Q: The target is a DinB-like domain-containing protein from the FCB group: MTAKLEHLALFSGKIRDSSPKRFEQVPDGQENIRLLPDAMSMADLLVHLIQSDKVLFSILKTKHIPENRGQPQLAKTIERAEYDPLHHEFRQRKGMGHQFIVGLSEEQLQTNITSKRMGGLTTMPLLEALYGFLDHEIHHRSKLALYLNHLSI

The starting binder is a nanobody, numbered sequentially along its chain: QVQLVESGGGLVQPGGSLRLSCAASGFTYSIDAMGWYRQAPGKQRELVARFDFFGDTDYADSVKGRFTISGDNAKNTVYLQMNSLKPEDTAVYYCNAARIVSPNLDDTEDYWGQGTQVTVSS

Predicted complex (target, then binder):
Amino acid sequence: MTAKLEHLALFSGKIRDSSPKRFEQVPDGQENIRLLPDAMSMADLLVHLIQSDKVLFSILKTKHIPENRGQPQLAKTIERAEYDPLHHEFRQRKGMGHQFIVGLSEEQLQTNITSKRMGGLTTMPLLEALYGFLDHEIHHRSKLALYLNHLSI
Amino acid sequence: QVQLVESGGGLVQPGGSLRLSCAASGFTYSIDAMGWYRQAPGKQRELVARFDFFGDTDYADSVKGRFTISGDNAKNTVYLQMNSLKPEDTAVYYCNAARIVSPNLDDTEDYWGQGTQVTVSS
Repeated sequence: MTAKLEHLALFSGKIRDSSPKRFEQVPDGQENIRLLPDAMSMADLLVHLIQSDKVLFSILKTKHIPENRGQPQLAKTIERAEYDPLHHEFRQRKGMGHQFIVGLSEEQLQTNITSKRMGGLTTMPLLEALYGFLDHEIHHRSKLALYLNHLSI
Repeated sequence: QVQLVESGGGLVQPGGSLRLSCAASGFTYSIDAMGWYRQAPGKQRELVARFDFFGDTDYADSVKGRFTISGDNAKNTVYLQMNSLKPEDTAVYYCNAARIVSPNLDDTEDYWGQGTQVTVSS
């Protein structure tokens, strides 16, 4: 019973703590480079992961996975003066999400949340959705790691 | 720093319609929801409608079926379509944007527009 929550809290805490630290390493003036024309820049990745936490907070309040979760943001140039407040917002949201997760009970982790899809209504335990958000964050921050390696960081 | 600009207020006869708009600018990445409040003279500001951009809406009972909130996430803009207007809808309407600031997701930091007057009279 407590093992599932302990494992989730440890893993979630590591991801939510480390992601803001990686985005802190983005050098001044490099926020908007694109390794491929249609790829997200490092600033786009930051905005996208803030959006991911907004979707998560909506799911936590409504117990419903929205069909429209937004699309990756591209093409906006984000100057350093805007990047630093974005990074601060991201860090704050990671902290809030972590504290919410560590406050969950085993019963809450098994609470079903709903998703409306073309095949009808489906449900999943909250635990499954939470790991899905962690997977999504790892997926996108691996792209950040590629950028930082490209810049010898 | 979020700035909100309302438009669309005015004078209208009972039974008429108005559409309010509110555009957010500045650091809009922090916004979790937007909505409309109203305040009549001598009364407290009250929620009219709120929208989280993912489909969740909340309406005051007095406006259900007559008012519809919608939004354009790409423009950070919300709209309030007000139909079948009544004299009791007369108020200053304020746009609101809310940022969630607590781990239990119940507390918000709020940003307000300057308000737009809606007057319903014959």

A: Every structure and outcome discussed here comes from computational prediction, with nothing measured at the bench.

Q: What does F27L, in the binder's CDR1, do?

A: It makes the nanobody far less likely to bind, by the model. F27 rests against the target's P85, L86 and E89, and with leucine the binder cannot be placed with confidence. The broad aromatic ring may cover this stretch of helix better than a smaller side chain, but there are no reliable new contacts to check that against. The starting design stays.

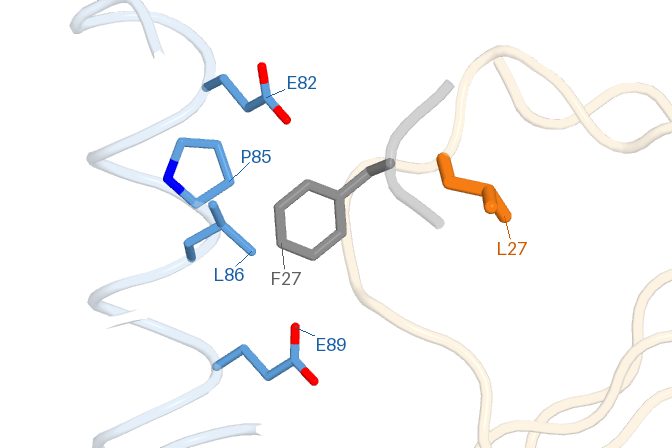
F27L beside target residues E82, P85, L86 and E89, with the old side chain gray, the new one orange and the target's residues blue. Dashes in these pictures mark polar contacts in a single prediction; only those that persist from model to model count as bonds in the text.

Q: What about T28I, one position along?

A: Computed binding goes up. Threonine and isoleucine both only graze the target's K54, so the contacts don't explain the gain. Chemically, the change keeps a branch next to the backbone while trading a hydroxyl for more hydrocarbon. This mutant becomes the best design so far.

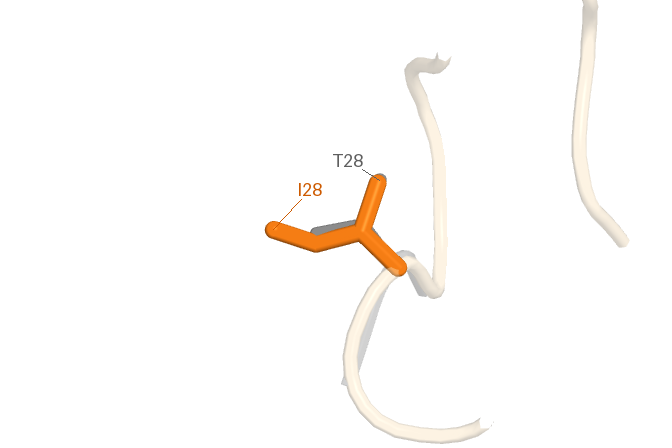
T28I in close-up, with no target residue near enough to be drawn.

Q: With T28I in place, how does D56N in CDR2 fare?

A: It is predicted to stabilize the complex. The binder's D56 lies against the target's T62, whereas N56 forms a hydrogen bond with the target's S58. Asparagine is about the size of aspartate, but it is neutral and can donate hydrogen bonds as well as accept them, which plausibly suits this polar patch. Elsewhere, a hydrogen bond between binder R99 and target Q92 disappears without cancelling the gain. T28I+D56N is now the best design so far.

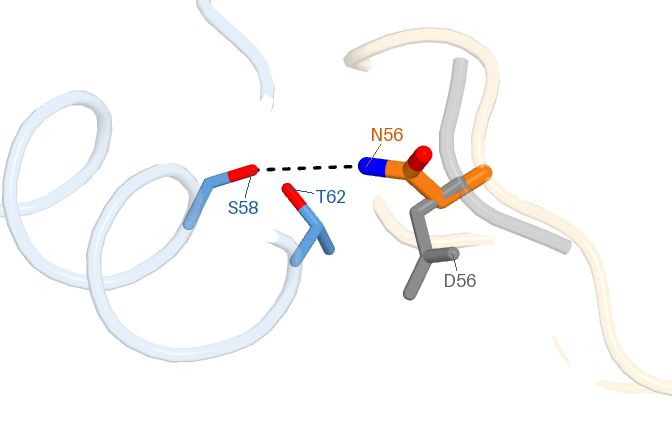
D56N with target residues S58 and T62.

Q: Staying in CDR2, what happens when F54R is added?

A: Predicted binding is much weaker. The binder's F54 nestles among the target's K54, V55, S58, P66 and R69, and the arginine mutant has no dependable bound arrangement. A likely reason is that it removes a hydrophobic ring and brings a positive charge toward a lysine and an arginine, which would repel it. The phenylalanine is kept.

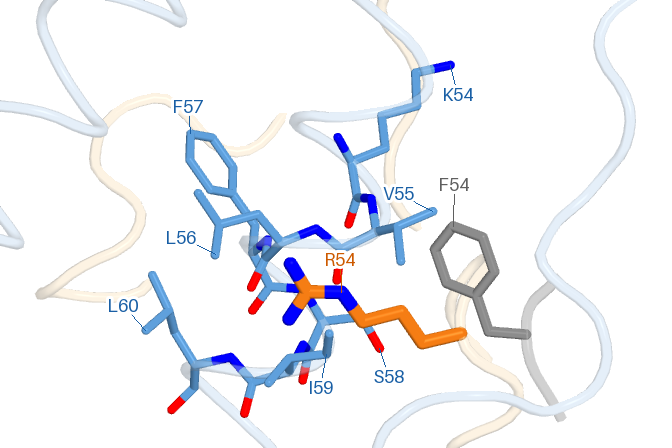
F54R, with the mutant laid onto the earlier design's pose, beside target residues K54 through L60.

Q: And I100A, in CDR3?

A: Computed binding drops sharply against the best design so far. I100 presses against the target's F57, while alanine only skims F57, R93 and M96. The rest of the loop changes its contacts too: binder P103 moves from target Q99 to F100, and binder L105 loses target L60 and F100. Isoleucine's bulk seems both to cover a hydrophobic surface and to position the residues that follow it, so it stays.

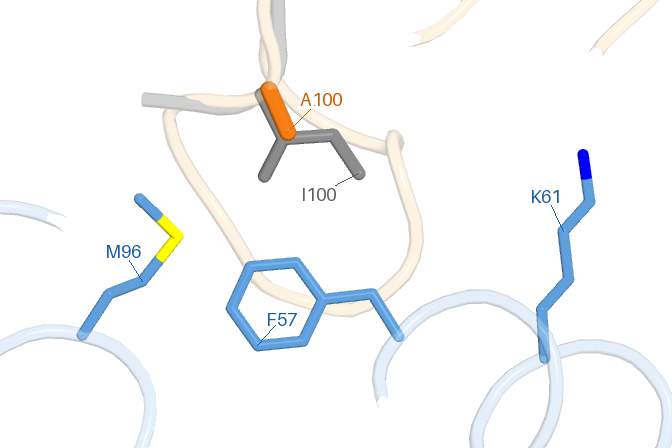
I100A with target residues F57, K61 and M96.

Q: What does the model make of R99K, next to it?

A: The change is predicted to destabilize the complex and is not carried forward. Lysine preserves the salt bridge that arginine makes with the target's E89, so no missing contact accounts for the result. Arginine's longer reach and flat, branched tip may pair with the carboxylate in a better geometry. A positive charge alone does not appear to replace it.

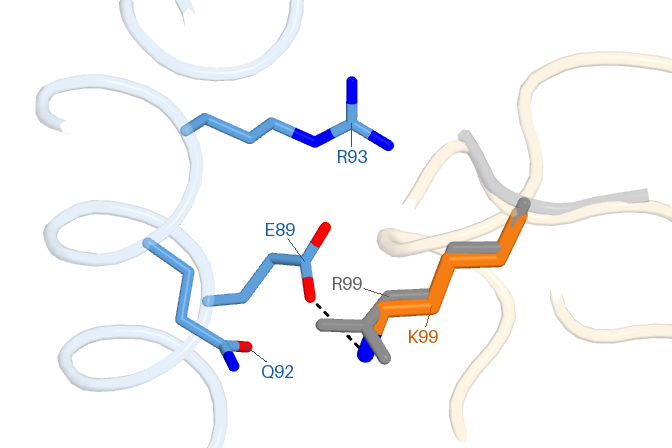
R99K with target residues E89, Q92 and R93.

Q: Back in CDR1, how does I31T compare?

A: By the model, this mutant is much less likely to bind than the best design so far. I31 hydrogen-bonds to the target's K54 through the backbone, which threonine could in principle also do, yet no convincing complex emerges. That bond therefore offers little explanation. Perhaps the isoleucine side chain supports the loop's shape in a way that a smaller, polar one cannot.

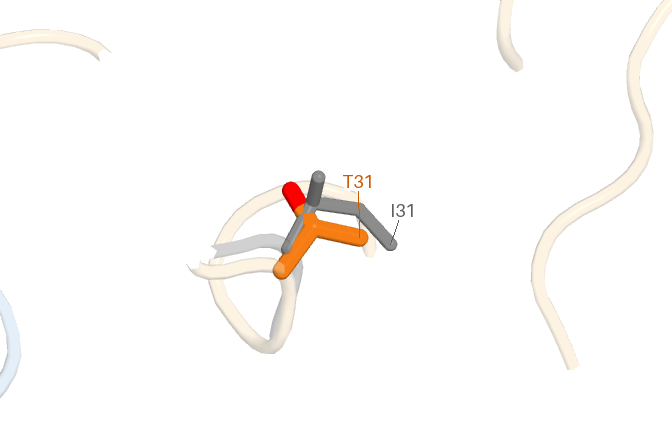
I31T in close-up, with no target residue within drawing range.

Q: What is the effect of Y29L, in the same loop?

A: Predicted binding is weaker. Y29 sits against the target's V47, E82 and L86, hydrogen-bonds to K76 and E82, and has a backbone hydrogen bond to K54. Leucine retains the backbone bond, still touches V47 and L86, and picks up I50, but gives up K76 and E82. The cost could come from those polar contacts or from how leucine fits the site, and this mutant alone cannot separate the two. Tyrosine remains.

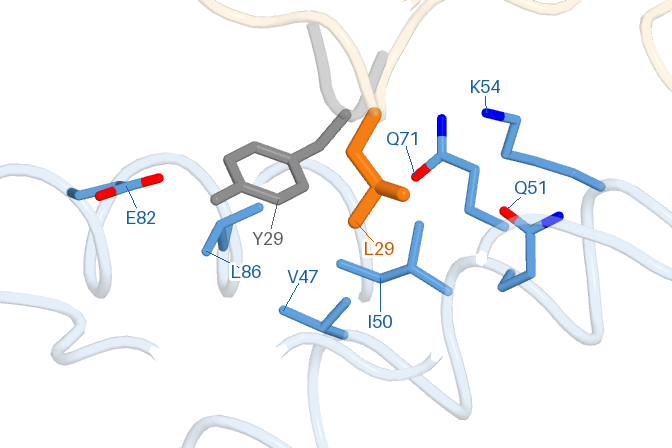
Y29L among target residues including V47, I50, K54, E82 and L86.

Q: How about P103R, in CDR3?

A: Computed binding goes down. Arginine lies against the target's Q99 just as proline does, and binder R99 even regains its hydrogen bond to target Q92, so the contacts give no clear cause. Proline restricts the backbone, and losing that stiffness may leave the loop less ready to adopt its bound shape. The change is dropped.

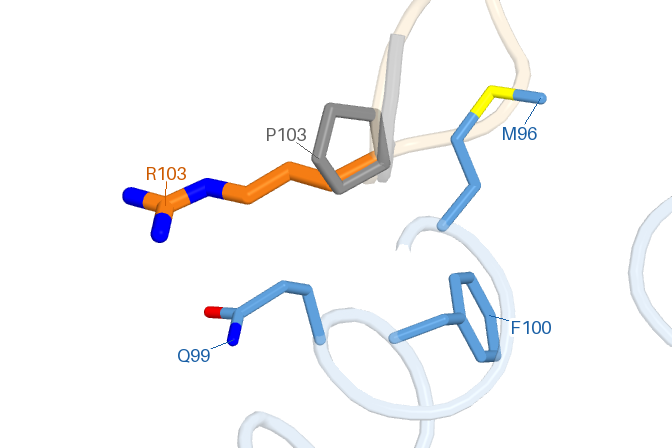
P103R with target residues M96, Q99 and F100.

Q: What comes of D32E, in CDR1?

A: It is predicted to destabilize the complex severely. Both aspartate and glutamate form a salt bridge with the target's R93, so the pairing itself doesn't explain so large a loss. Glutamate is longer by a methylene group, and fitting that extra length may strain the bridge or crowd its surroundings. D32 is retained.

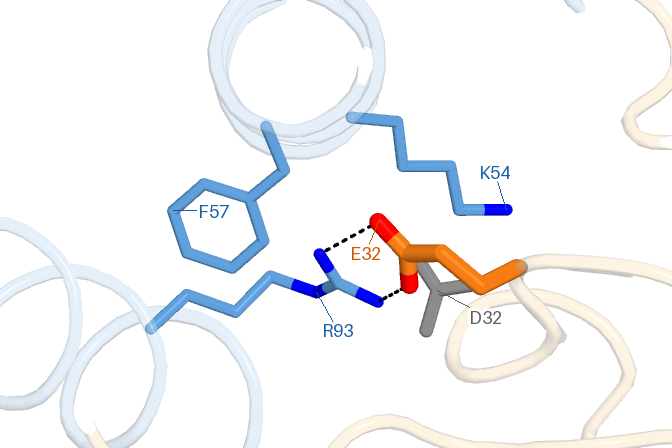
D32E with target residues K54, F57 and R93.

Q: And S102N, in CDR3?

A: The model rates this mutant less likely to bind. Serine only brushes the target's M96, and asparagine only brushes its F100, but other contacts rearrange. Binder P103 leaves target Q99 for F57, and binder L105 loses target F57 and L60. Binder R50 also comes near the like-charged target K61, while binder R99 gains a hydrogen bond to target Q92. The disturbed hydrophobic contacts and the repulsion may outweigh that bond. Serine stays.

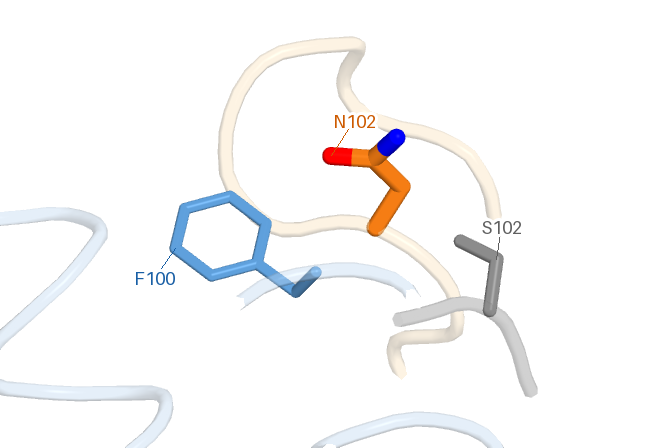
S102N near target residue F100, with the old binder laid onto the new pose.

Q: Returning to position 27 of the binder, what does F27Y do?

A: It gives weaker predicted binding than the best design so far. Where phenylalanine meets the target's P85, L86 and E89, tyrosine keeps only P85, and the nearby binder Y29 loses its hydrogen bond to target E82. The added hydroxyl may stop the ring from settling against the helix, which suggests that being aromatic is not enough here.

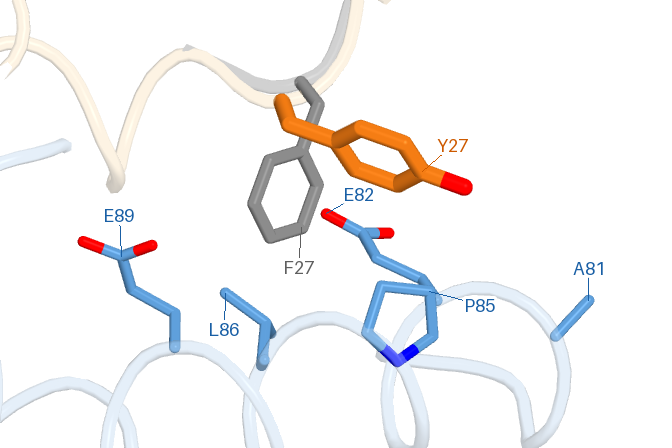
F27Y with target residues A81, E82, P85, L86 and E89.

Q: How does Y29I turn out?

A: Computed binding is about the same, and the best design so far keeps its tyrosine. Isoleucine touches the target's I50 and L86 and holds the backbone hydrogen bond to K54, while losing V47 and the bonds to K76 and E82. This puts Y29L in a different light: both mutants lack those polar bonds, but only leucine does worse. Isoleucine's shape may compensate in a way that leucine's does not, so the hydroxyl looks replaceable.

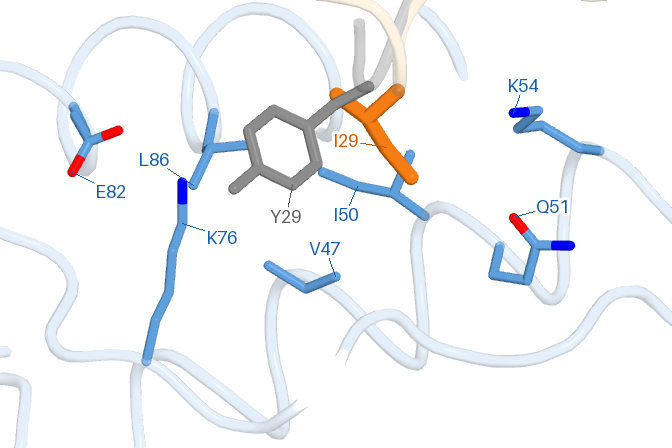
Y29I among target residues including V47, I50, K54, K76, E82 and L86.

Q: What about R99Y, in CDR3?

A: Predicted binding falls steeply, and the model finds no trustworthy placement for the binder. Tyrosine is uncharged and cannot reproduce arginine's salt bridge with the target's E89. Taken with the milder loss for lysine, this suggests that the site favors a positive charge, preferably in arginine's shape. R99 is kept.

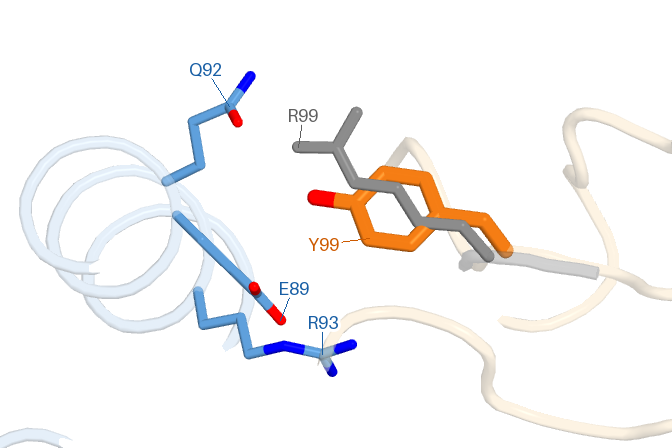
R99Y with target residues E89, Q92 and R93.

Q: What does F27L do when made on top of T28I+D56N?

A: It lowers computed binding, though less drastically than it does in the starting design. Here leucine touches the target's P85 and L86 but not E89, which binder S30 now contacts. Binder Y29 also loses its hydrogen bond to target E82, although Y29I cautions against blaming that bond alone. Since leucine and tyrosine both cover less of this helix, phenylalanine appears to fit best, and it stays.

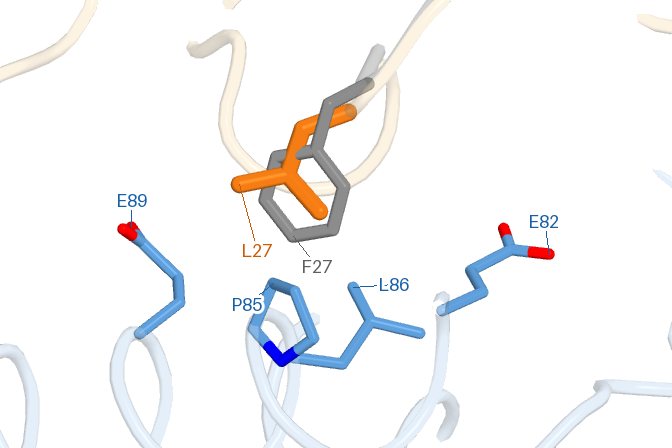
F27L with target residues E82, P85, L86 and E89.

Q: And I31L, in CDR1?

A: This change is predicted to destabilize the complex and is not kept. The backbone hydrogen bond to the target's K54 survives, leaving the loss unexplained by contacts. Leucine has isoleucine's size and hydrophobicity but branches farther from the backbone. As threonine does much worse, both hydrophobic bulk and exact shape may matter for supporting the loop.

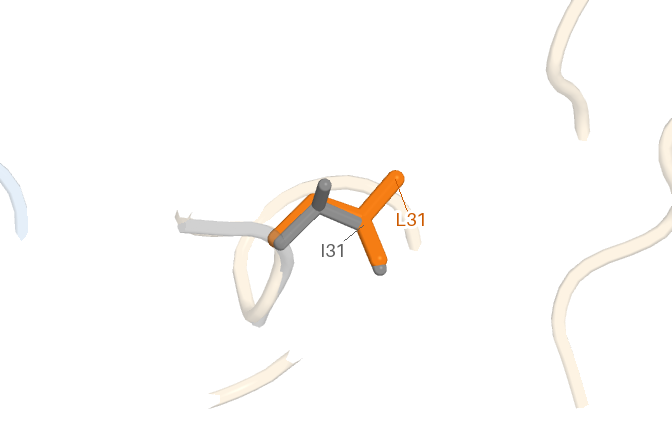
I31L in close-up, with no target residue close enough to appear.

Q: Which design comes out best overall?

A: It is T28I+D56N, with far stronger predicted binding than the start and an interface modelled with moderate confidence. Its sequence is: QVQLVESGGGLVQPGGSLRLSCAASGFIYSIDAMGWYRQAPGKQRELVARFDFFGNTDYADSVKGRFTISGDNAKNTVYLQMNSLKPEDTAVYYCNAARIVSPNLDDTEDYWGQGTQVTVSS

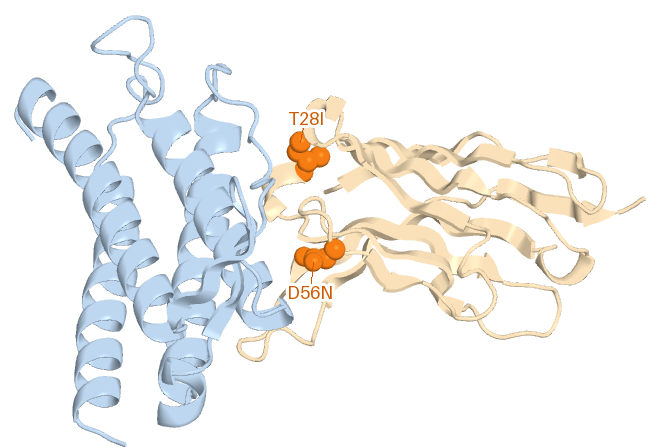
The whole final complex, with the target pale blue, the binder pale orange and the side chains changed by T28I+D56N as orange spheres.

Q: So what does this target want from a binder?

A: The predictions favor hydrophobic contacts from all three loops. Binder F27 covers the target's P85, L86 and E89, and binder F54 sits by the target's V55 and P66. Binder I100 and L105 meet the target's F57, with L105 extending to L60, K61 and F100, though no mutant tests that leucine. At binder position 29, tyrosine and isoleucine serve about equally.

Among polar contacts, they favor a short acid at binder D32 facing target R93, arginine at binder R99 facing target E89, and a neutral amide at binder N56 facing target S58. They also prefer the binder's I28, I31, S102 and P103, for reasons that those residues' own contacts leave open.

They disfavor shrinking the binder's F27 or I100, adding a hydroxyl to its F27, putting arginine in place of its F54, making its I31 small and polar, or removing the charge of its R99. Even conservative changes such as D32E, R99K and I31L weaken predicted binding while keeping the same contact, so side-chain length and shape deserve as much attention as chemical class.